# Antibody edits against ribosomal protein eS12

The target is eS12, a protein of the small ribosomal subunit of Trypanosoma brucei brucei. The binding site spans its C-terminal helix and tail, a loop near the N-terminus, and a strand flanked by acidic residues.

Target sequence: AEETSLVADKVPEPAVIDAVADAMPDSLEDALRIVLMKARETNGLICGLSEVTRALDRRTAHLCVLADDCEDEEYKKLVTALAKQNNIDLVSMDEREKLAQWAGLTRMAADGSVRKTLKCSCLAVRDFGERTKALDYLLSQLQ

Starting antibody Fv: VH: QVQLQESGPGLVKPSETLSLTCTVSGFSASDYAVHWVRQAPGKGLEWLGVIILGGYAYYNTPFTSRLTISVDTSKNQFSLKLSSVTAADTAVYYCARQEYFSLGHWGQGTLVTVSS VL: EIVLTQSPDFQSVTPKEKVTITCRASQSVSKYLHWYQQKPDQSPKLLIKHASTLVSGIPSRFSGSGSGTDFTLTINSLEAEDAATYYCQQTNSLPFTFGQGTKLEIK

Predicted structure:
């Protein structure tokens, strides 16, 4: 696997995140972005190919997010099968770079610009953190 | 057995408020999002809105000023109110339960005619 | 608002032939595109969810494909009972929208 379980050195300030985070989402992508950022605030994200696989197998995750542009087709099949086998919801999205940014796997320059984004093809969520309108939106889709 | 059933008056006068109830069984109204969709005679499907978990409603743009969707979880019922109706609001109205991104269970629909 | 444009609007078809209906989105909807069948005087019936997942109880002659903006519903060997109007729907972004419909009739 080309991805590792990393936490970015520079995380956006919580107050900025909070000010944006409880808006009513108007798309699945917006809802997912907010949900993942809130989960990160409480250390509820599981990153890394091996760590996600173990969380699915042990049923410690409530949600799995898989990027469609993951190049490892066998990994995608494995994650999909494990999520289905263990009755864990799986959400797809198109770009792994977006997942990495939302999970905080980016390195930021001092001016707030992104210097480096690590690859992240798959995330698991063990704790959603704060209940938000975005979470309610997402959960409504996953029923 | 999951069921949804729309009910309400079949005839509504112009400028009045159309009120419909969707009574559901086989699931709790507090656990699922429910959508309202209508279809004018001979026309296609038009999405009206959804009420999601937590009781928040979203409305299609043309209806934001006239449409109210609500839920009464104690009665296992959803409601739709459309104010200031015209003949253009004549349609079959459906409620449908959301299931994993899609609408898997639909009511049979109720025709509402707007006529003086 | 994401506009879904189906093609064709209408098709008269012979039983046992392969039928293809397309749905084009004005912007990406990822995989959140669904197909419904509606027979006269009936409620819509979900056939395909999430672009390509066949709903339980739907005949295997139905299949769906696509991602992003271009989607296809295929009926591999048409049966007489498949005469109906078919709609695509996106649930990627609010407001959720339906295509204008494709009516299939039997020759």
């Amino acid at each position: 696997a080309e991805e590792t379980s990393l936490v970015a050195d520079k995380v956006p300030e919580p107050a900025v995140i909070d000010a944006v985070a409880d808006a009513m989402p108007d798309s699945l992508e917006d809802a997912l972005r907010i949900v993942l950022m809130k989960a990160r605030e409480t250390n509820g994200l599981i990153c890394g190919l091996s760590e996600v696989t173990r969380a699915l197998d042990r049923r410690t995750a409530h949600l799995c997010v898989l990027a469609d542009d993951c190049e490892d087709e066998e990994y995608k099949k494995l994650v999909t099968a494990l999520a289905k086998q263990n009755n864990i919801d799986l959400v797809s999205m198109d770009e792994r770079e977006k997942l990495a940014q939302w999970a905080g796997l980016t390195r930021m320059a001092a001016d707030g610009s992104v210097r480096k984004t690590l690859k992240c093809s798959c995330l698991a969520v063990r704790d959603f953190g704060e209940r938000t309108k975005a979470l309610d939106y997402l959960l409504s889709q996953l029923q | 057995q999951v069921q949804l059933q729309e009910s309400g008056p079949g005839l509504v006068k112009p400028s009045e408020t159309l009120s419909l109830t969707c009574t559901v069984s086989g699931f709790s109204a507090s656990d699922y999002a429910v959508h309202w969709v209508r279809q004018a005679p001979g026309k296609g499907l038009e999405w009206l809105g959804v009420i999601i978990l937590g009781g928040y409603a979203y409305y299609n743009t043309p209806f934001t000023s006239r449409l109210t969707i609500s839920v009464d979880t104690s009665k296992n019922q959803f409601s739709l109110k459309l104010s200031s109706v015209t003949a253009a609001d004549t349609a079959v109205y459906y409620c449908a339960r959301q299931e994993y991104f899609s609408l898997g269970h639909w009511g049979q629909g109720t025709l509402v005619t707007v006529s003086s | 608002e994401i506009v879904l444009t189906q093609s064709p609007d209408f098709q008269s078809v012979t039983p046992k032939e392969k039928v293809t209906i397309t749905c084009r989105a004005s912007q990406s909807v990822s995989k959140y595109l669904h197909w419904y069948q509606q027979k006269p005087d009936q409620s819509p019936k979900l056939l395909i969810k999430h672009a390509s997942t066949l709903v339980s109880g739907i005949p295997s002659r139905f299949s769906g494909s696509g991602s992003g903006t271009d989607f296809t519903l295929t009926i591999n060997s048409l049966e007489a009972e498949d005469a109906a109007t078919y709609y695509c729907q996106q649930t990627n972004s609010l407001p959720f929208t339906f295509g204008q419909g494709t009516k299939l009739e039997i020759k």

All structures and changes in binding here are computed, not measured. Numbering is sequential along each chain. Antibody residues are marked heavy-chain or light-chain, and unmarked residues belong to the target.

## Heavy-chain L53R

Can L53R be regarded as beneficial for engagement of the target?

Prediction: No, it is inconsequential, and the starting design remains the running best. Like leucine, arginine touches Leu139 and hydrogen-bonds through its backbone to Ser140. It adds a salt bridge to Asp136 but lies near Arg131, so attraction and repulsion may cancel.

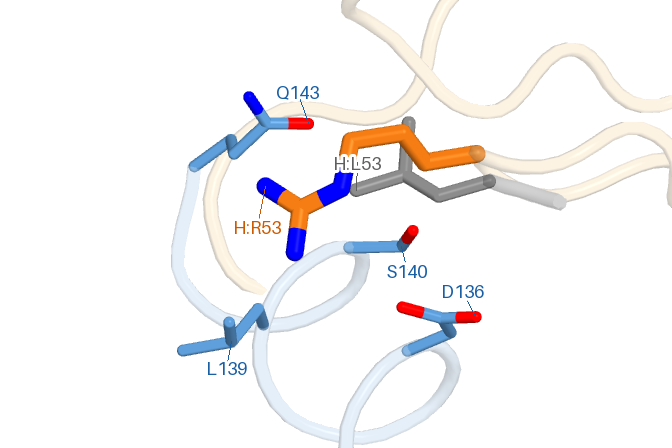
Heavy-chain L53R beside Asp136, Leu139 and Ser140, with the old side chain gray, the new one orange and target residues blue. Each close-up shows one of several predicted models, with close polar atoms joined by dashes; the discussion ignores those that don't recur across predictions.

## Light-chain S30N

Explain whether the S30N mutant gains or loses affinity compared with the running best.

Prediction: It gains affinity, and S30N is kept. Serine only grazes Asp68, whereas asparagine hydrogen-bonds to Asp68 and Asp94. The longer amide probably reaches these carboxylates more easily.

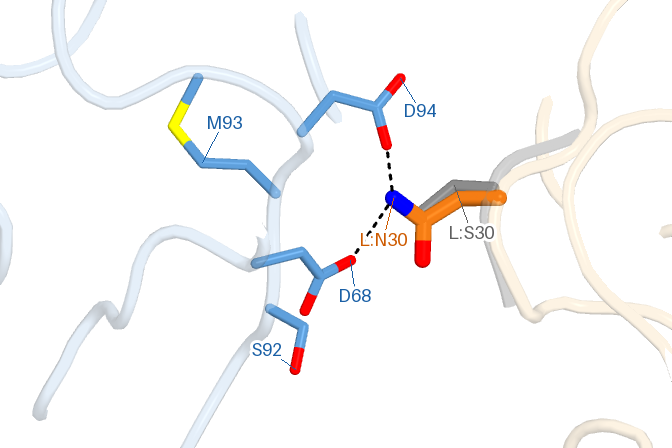
Light-chain S30N with Asp68, Ser92, Met93 and Asp94.

## Heavy-chain F101N and light-chain F96L

Assess whether this pair damages binding to the target.

Prediction: It does; binding suffers, and neither edit is kept. Heavy-chain Asn101 retains the backbone hydrogen bond with Gln141 but lacks phenylalanine's packing against Leu28 and Leu142. Losing that hydrophobic contact is a plausible cause, although the light-chain edit also removes faint contact with Tyr137 and Gln141.

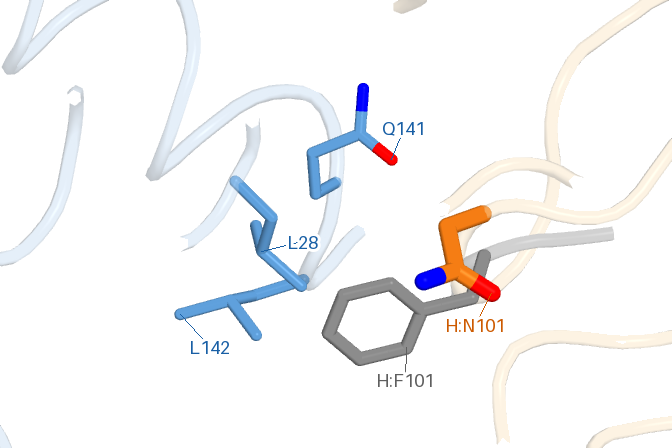
Heavy-chain F101N with Leu28, Gln141 and Leu142.

## Heavy-chain Y56E and Y58L

Comment on whether these edits favour or disfavour binding.

Prediction: They do neither, so the running best stands. Glutamate keeps tyrosine's contacts with Met24 and Lys133 and forms a salt bridge to the lysine. Leucine still covers Met24 and Tyr137 but loses the hydrogen bond to Pro25's backbone. Light-chain Asn30 also loses its hydrogen bonds, so gains and losses may balance.

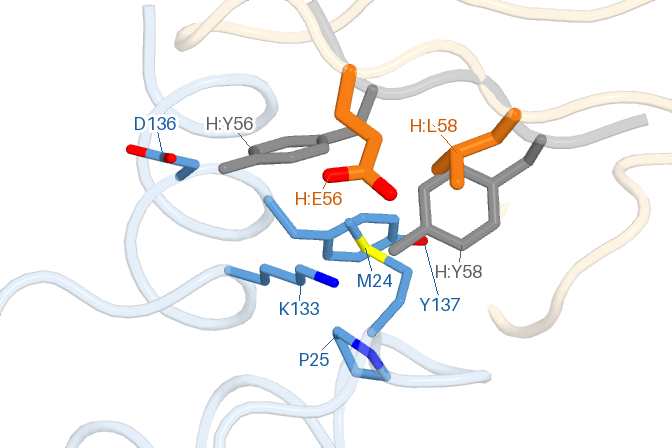
Heavy-chain Y56E and Y58L with Met24, Pro25, Lys133 and Tyr137.

## Heavy-chain F101V and light-chain Y32K

Can this combination be regarded as beneficial for engagement of the target?

Prediction: No, it is highly detrimental and is discarded. In the running best, both rings rest against Leu28, and the tyrosine hydrogen-bonds to Ser92's backbone. The mutant cannot be placed reliably, so its contacts are unknown. Removing both rings may undo a hydrophobic anchor.

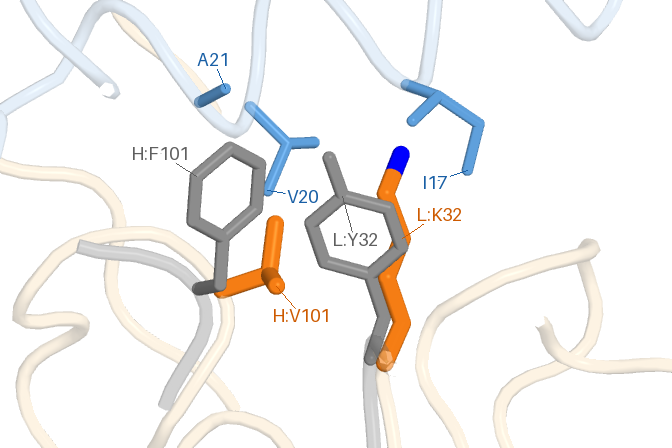
Heavy-chain F101V and light-chain Y32K, with the earlier binder overlaid on the mutant's pose near Ile17, Val20 and Ala21.

## Heavy-chain Q98N and light-chain L94G

Explain whether this mutant gains or loses affinity compared with the running best.

Prediction: It loses affinity and is set aside. Asparagine replaces glutamine's contacts with Gln141 by hydrogen bonds to the backbone of Ser140 and Gln141. Glycine keeps the backbone bond with Asp26 but gives up leucine's packing against Asp26 and Tyr137. That loss may explain the result, though neither edit is tested alone.

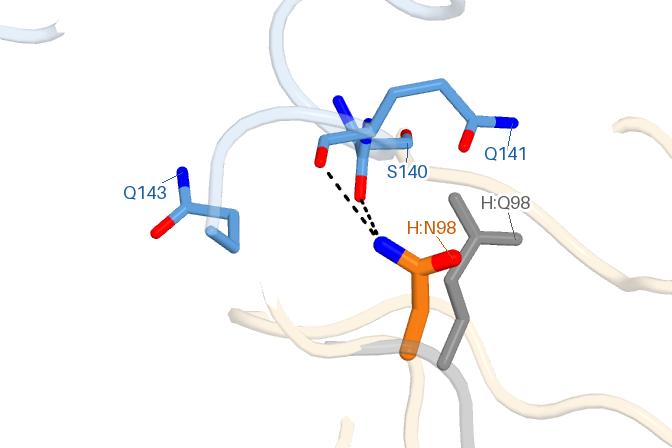
Heavy-chain Q98N with Ser140, Gln141 and Gln143.

## Heavy-chain G54Y and light-chain S93T

Assess whether these edits damage binding.

Prediction: They do; binding suffers greatly, and both are dropped. Where the original residues hardly reach the target, tyrosine meets Arg131 and Asp136, and threonine meets Ser27. However, nearby heavy-chain contacts with Leu139 and Lys133 disappear. The added bulk may disturb the fit of either loop.

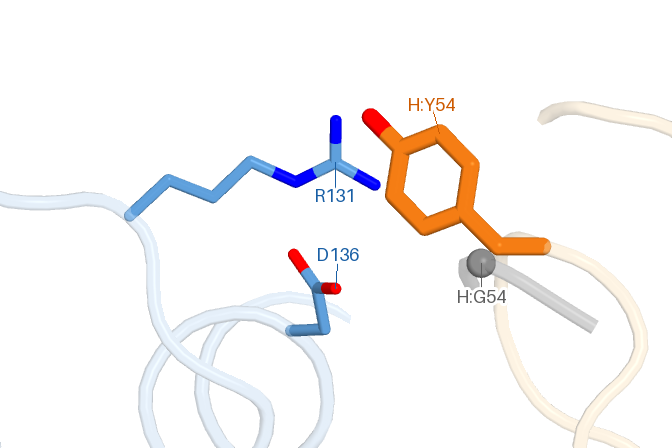
Heavy-chain G54Y with Arg131 and Asp136.

## Heavy-chain D31Q and light-chain L94H

Comment on whether this pair favours or disfavours binding.

Prediction: It slightly favours binding, and both edits carry forward. Histidine preserves leucine's contacts with Asp26 and Tyr137 and adds a hydrogen bond to Tyr137. Glutamine keeps the backbone bond to Gln143 while removing a negative charge near the target's C-terminus. Either could help, even as light-chain Asn30 loses its hydrogen bonds.

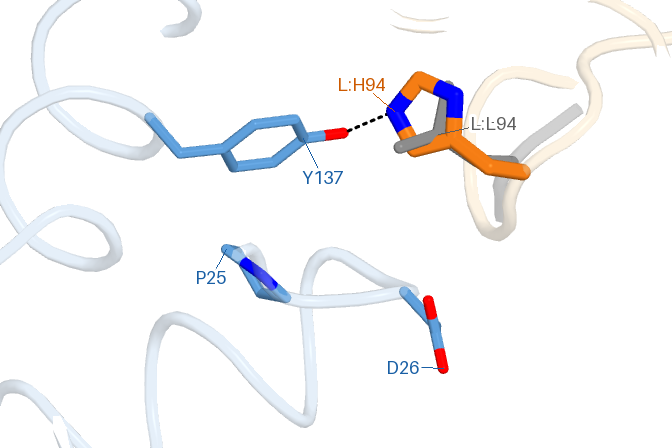
Light-chain L94H with Pro25, Asp26 and Tyr137.

## Heavy-chain Y32N and light-chain H50M

Can these edits be regarded as beneficial for engagement of the target?

Prediction: No, they are inconsequential and are not kept. Asparagine lies against Gln143 as tyrosine does, and methionine loses only histidine's glancing contact with Ser92. Neither ring appears essential.

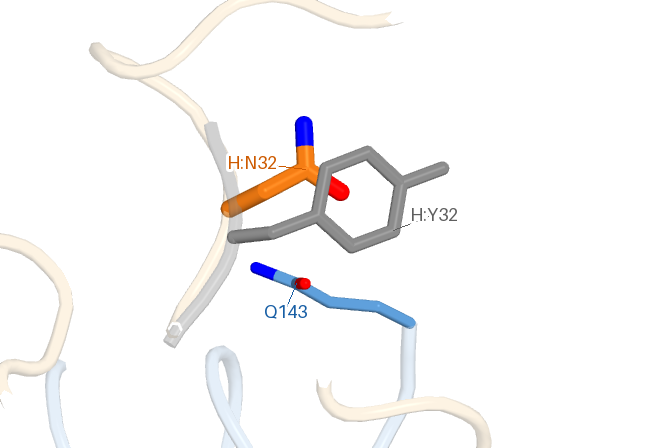
Heavy-chain Y32N with Gln143.

## Heavy-chain Q98N and Y100K

Explain whether this mutant gains or loses affinity compared with the running best.

Prediction: It gains affinity and becomes the running best. Lysine trades tyrosine's hydrogen bond to Leu90's backbone for a salt bridge with Asp89, and bonds to the backbone from Gln141 to Gln143. Asparagine holds Ser140 and Gln141 much as glutamine does. A positive charge plausibly suits this acidic neighbourhood, but the gain belongs to the pair.

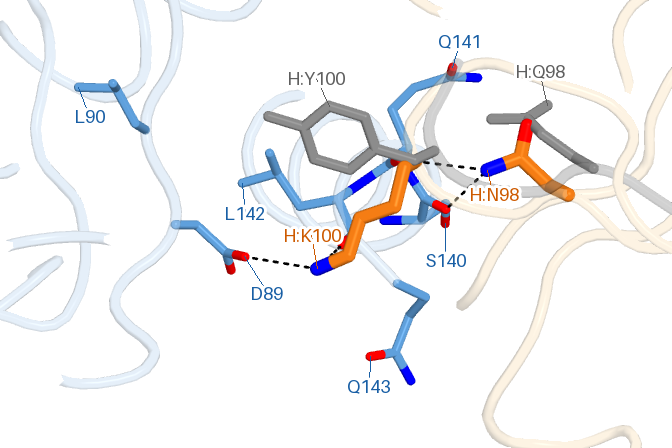
Heavy-chain Q98N and Y100K with Asp89, Leu90 and Ser140 through Gln143.

## Light-chain T91S and H94L

Assess whether this combination damages binding.

Prediction: It doesn't; binding is stable, and the running best is unchanged. Leucine loses histidine's hydrogen bond to Tyr137 but keeps the packing and also reaches Met24. Serine just brushes Tyr137, where threonine makes no lasting contact. The histidine's hydrogen bond therefore seems dispensable.

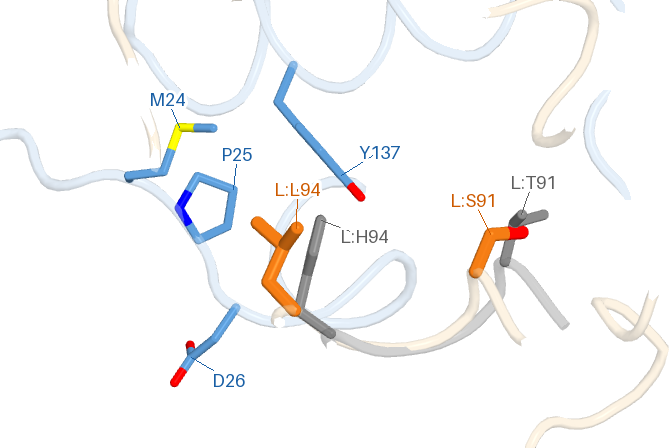
Light-chain T91S and H94L with Met24, Asp26 and Tyr137.

## Heavy-chain Y58F and light-chain S93L

Comment on whether these edits favour or disfavour binding.

Prediction: They disfavour binding and are dropped. Phenylalanine retains Met24 and Tyr137 but loses tyrosine's contacts with Pro25, while leucine presses against Asp26 and Ser27, which serine only skims. The mutant containing heavy-chain Y58L tolerates losing the Pro25 hydrogen bond, so suspicion falls on bulk at light-chain position 93, without proof.

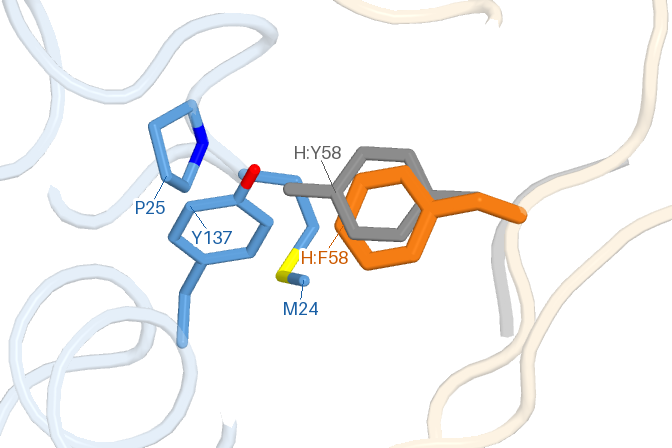
Heavy-chain Y58F with Met24, Pro25 and Tyr137.

## Heavy-chain L53K and F101I

Can this pair be regarded as beneficial for engagement of the target?

Prediction: No, it is inconsequential and is not adopted. Lysine loses leucine's packing but keeps the backbone bond to Ser140. Isoleucine reproduces phenylalanine's contacts with Leu28, Gln141 and Leu142, suggesting that a sizeable hydrophobic side chain suffices without a ring.

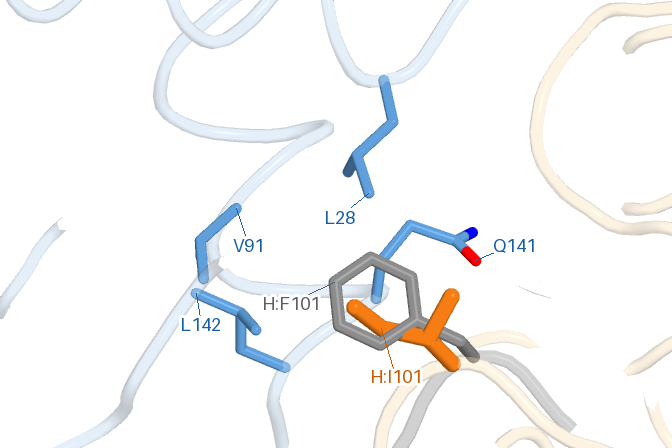
Heavy-chain F101I with Leu28, Val91, Gln141 and Leu142.

## Heavy-chain L53P and Y58S

Explain whether this mutant gains or loses affinity compared with the running best.

Prediction: It gains a little affinity, and both edits are kept. Proline retains only the packing against Ser140, and serine gives up tyrosine's contacts apart from a faint one with Met24. Elsewhere, heavy-chain Ile52 reaches Asp136, light-chain Ser28 bonds to Asp94, and light-chain Asn30 bonds to Asp68. The edited residues' own contacts do not explain the gain.

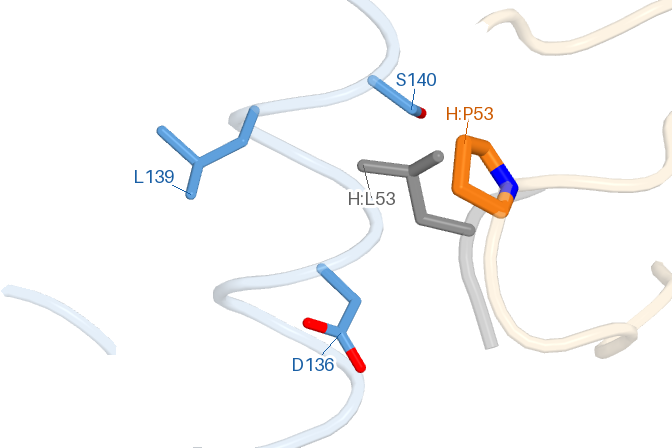
Heavy-chain L53P with Asp136, Leu139 and Ser140.

## What the target wants

The overall best carries heavy-chain D31Q, L53P, Y58S, Q98N and Y100K with light-chain S30N and L94H. It is predicted to bind far better than the start, with a confidently modelled interface.

Final design: VH: QVQLQESGPGLVKPSETLSLTCTVSGFSASQYAVHWVRQAPGKGLEWLGVIIPGGYASYNTPFTSRLTISVDTSKNQFSLKLSSVTAADTAVYYCARNEKFSLGHWGQGTLVTVSS VL: EIVLTQSPDFQSVTPKEKVTITCRASQSVNKYLHWYQQKPDQSPKLLIKHASTLVSGIPSRFSGSGSGTDFTLTINSLEAEDAATYYCQQTNSHPFTFGQGTKLEIK

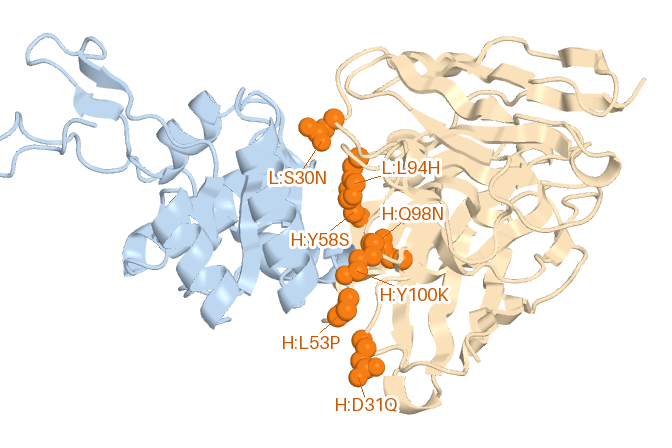
The final complex, with the target pale blue, the binder pale orange and side chains that differ from the start as orange spheres.

The predictions favour a sizeable hydrophobic residue, phenylalanine or isoleucine, at heavy-chain position 101 against Leu28 and Leu142, with light-chain Tyr32 alongside. Around this core they favour polar partners: light-chain Asn30 near Asp68 and Asp94, and heavy-chain Lys100 together with heavy-chain Asn98 for Asp89 and the C-terminal backbone. Light-chain position 94 suits histidine or leucine, both able to cover Tyr137. Heavy-chain positions 32, 53, 56 and 58 appear more permissive.

On the evidence of paired edits, the predictions argue against a small or polar residue at heavy-chain position 101, lysine at light-chain position 32, glycine at light-chain position 94, and added bulk at heavy-chain Gly54 or light-chain Ser93.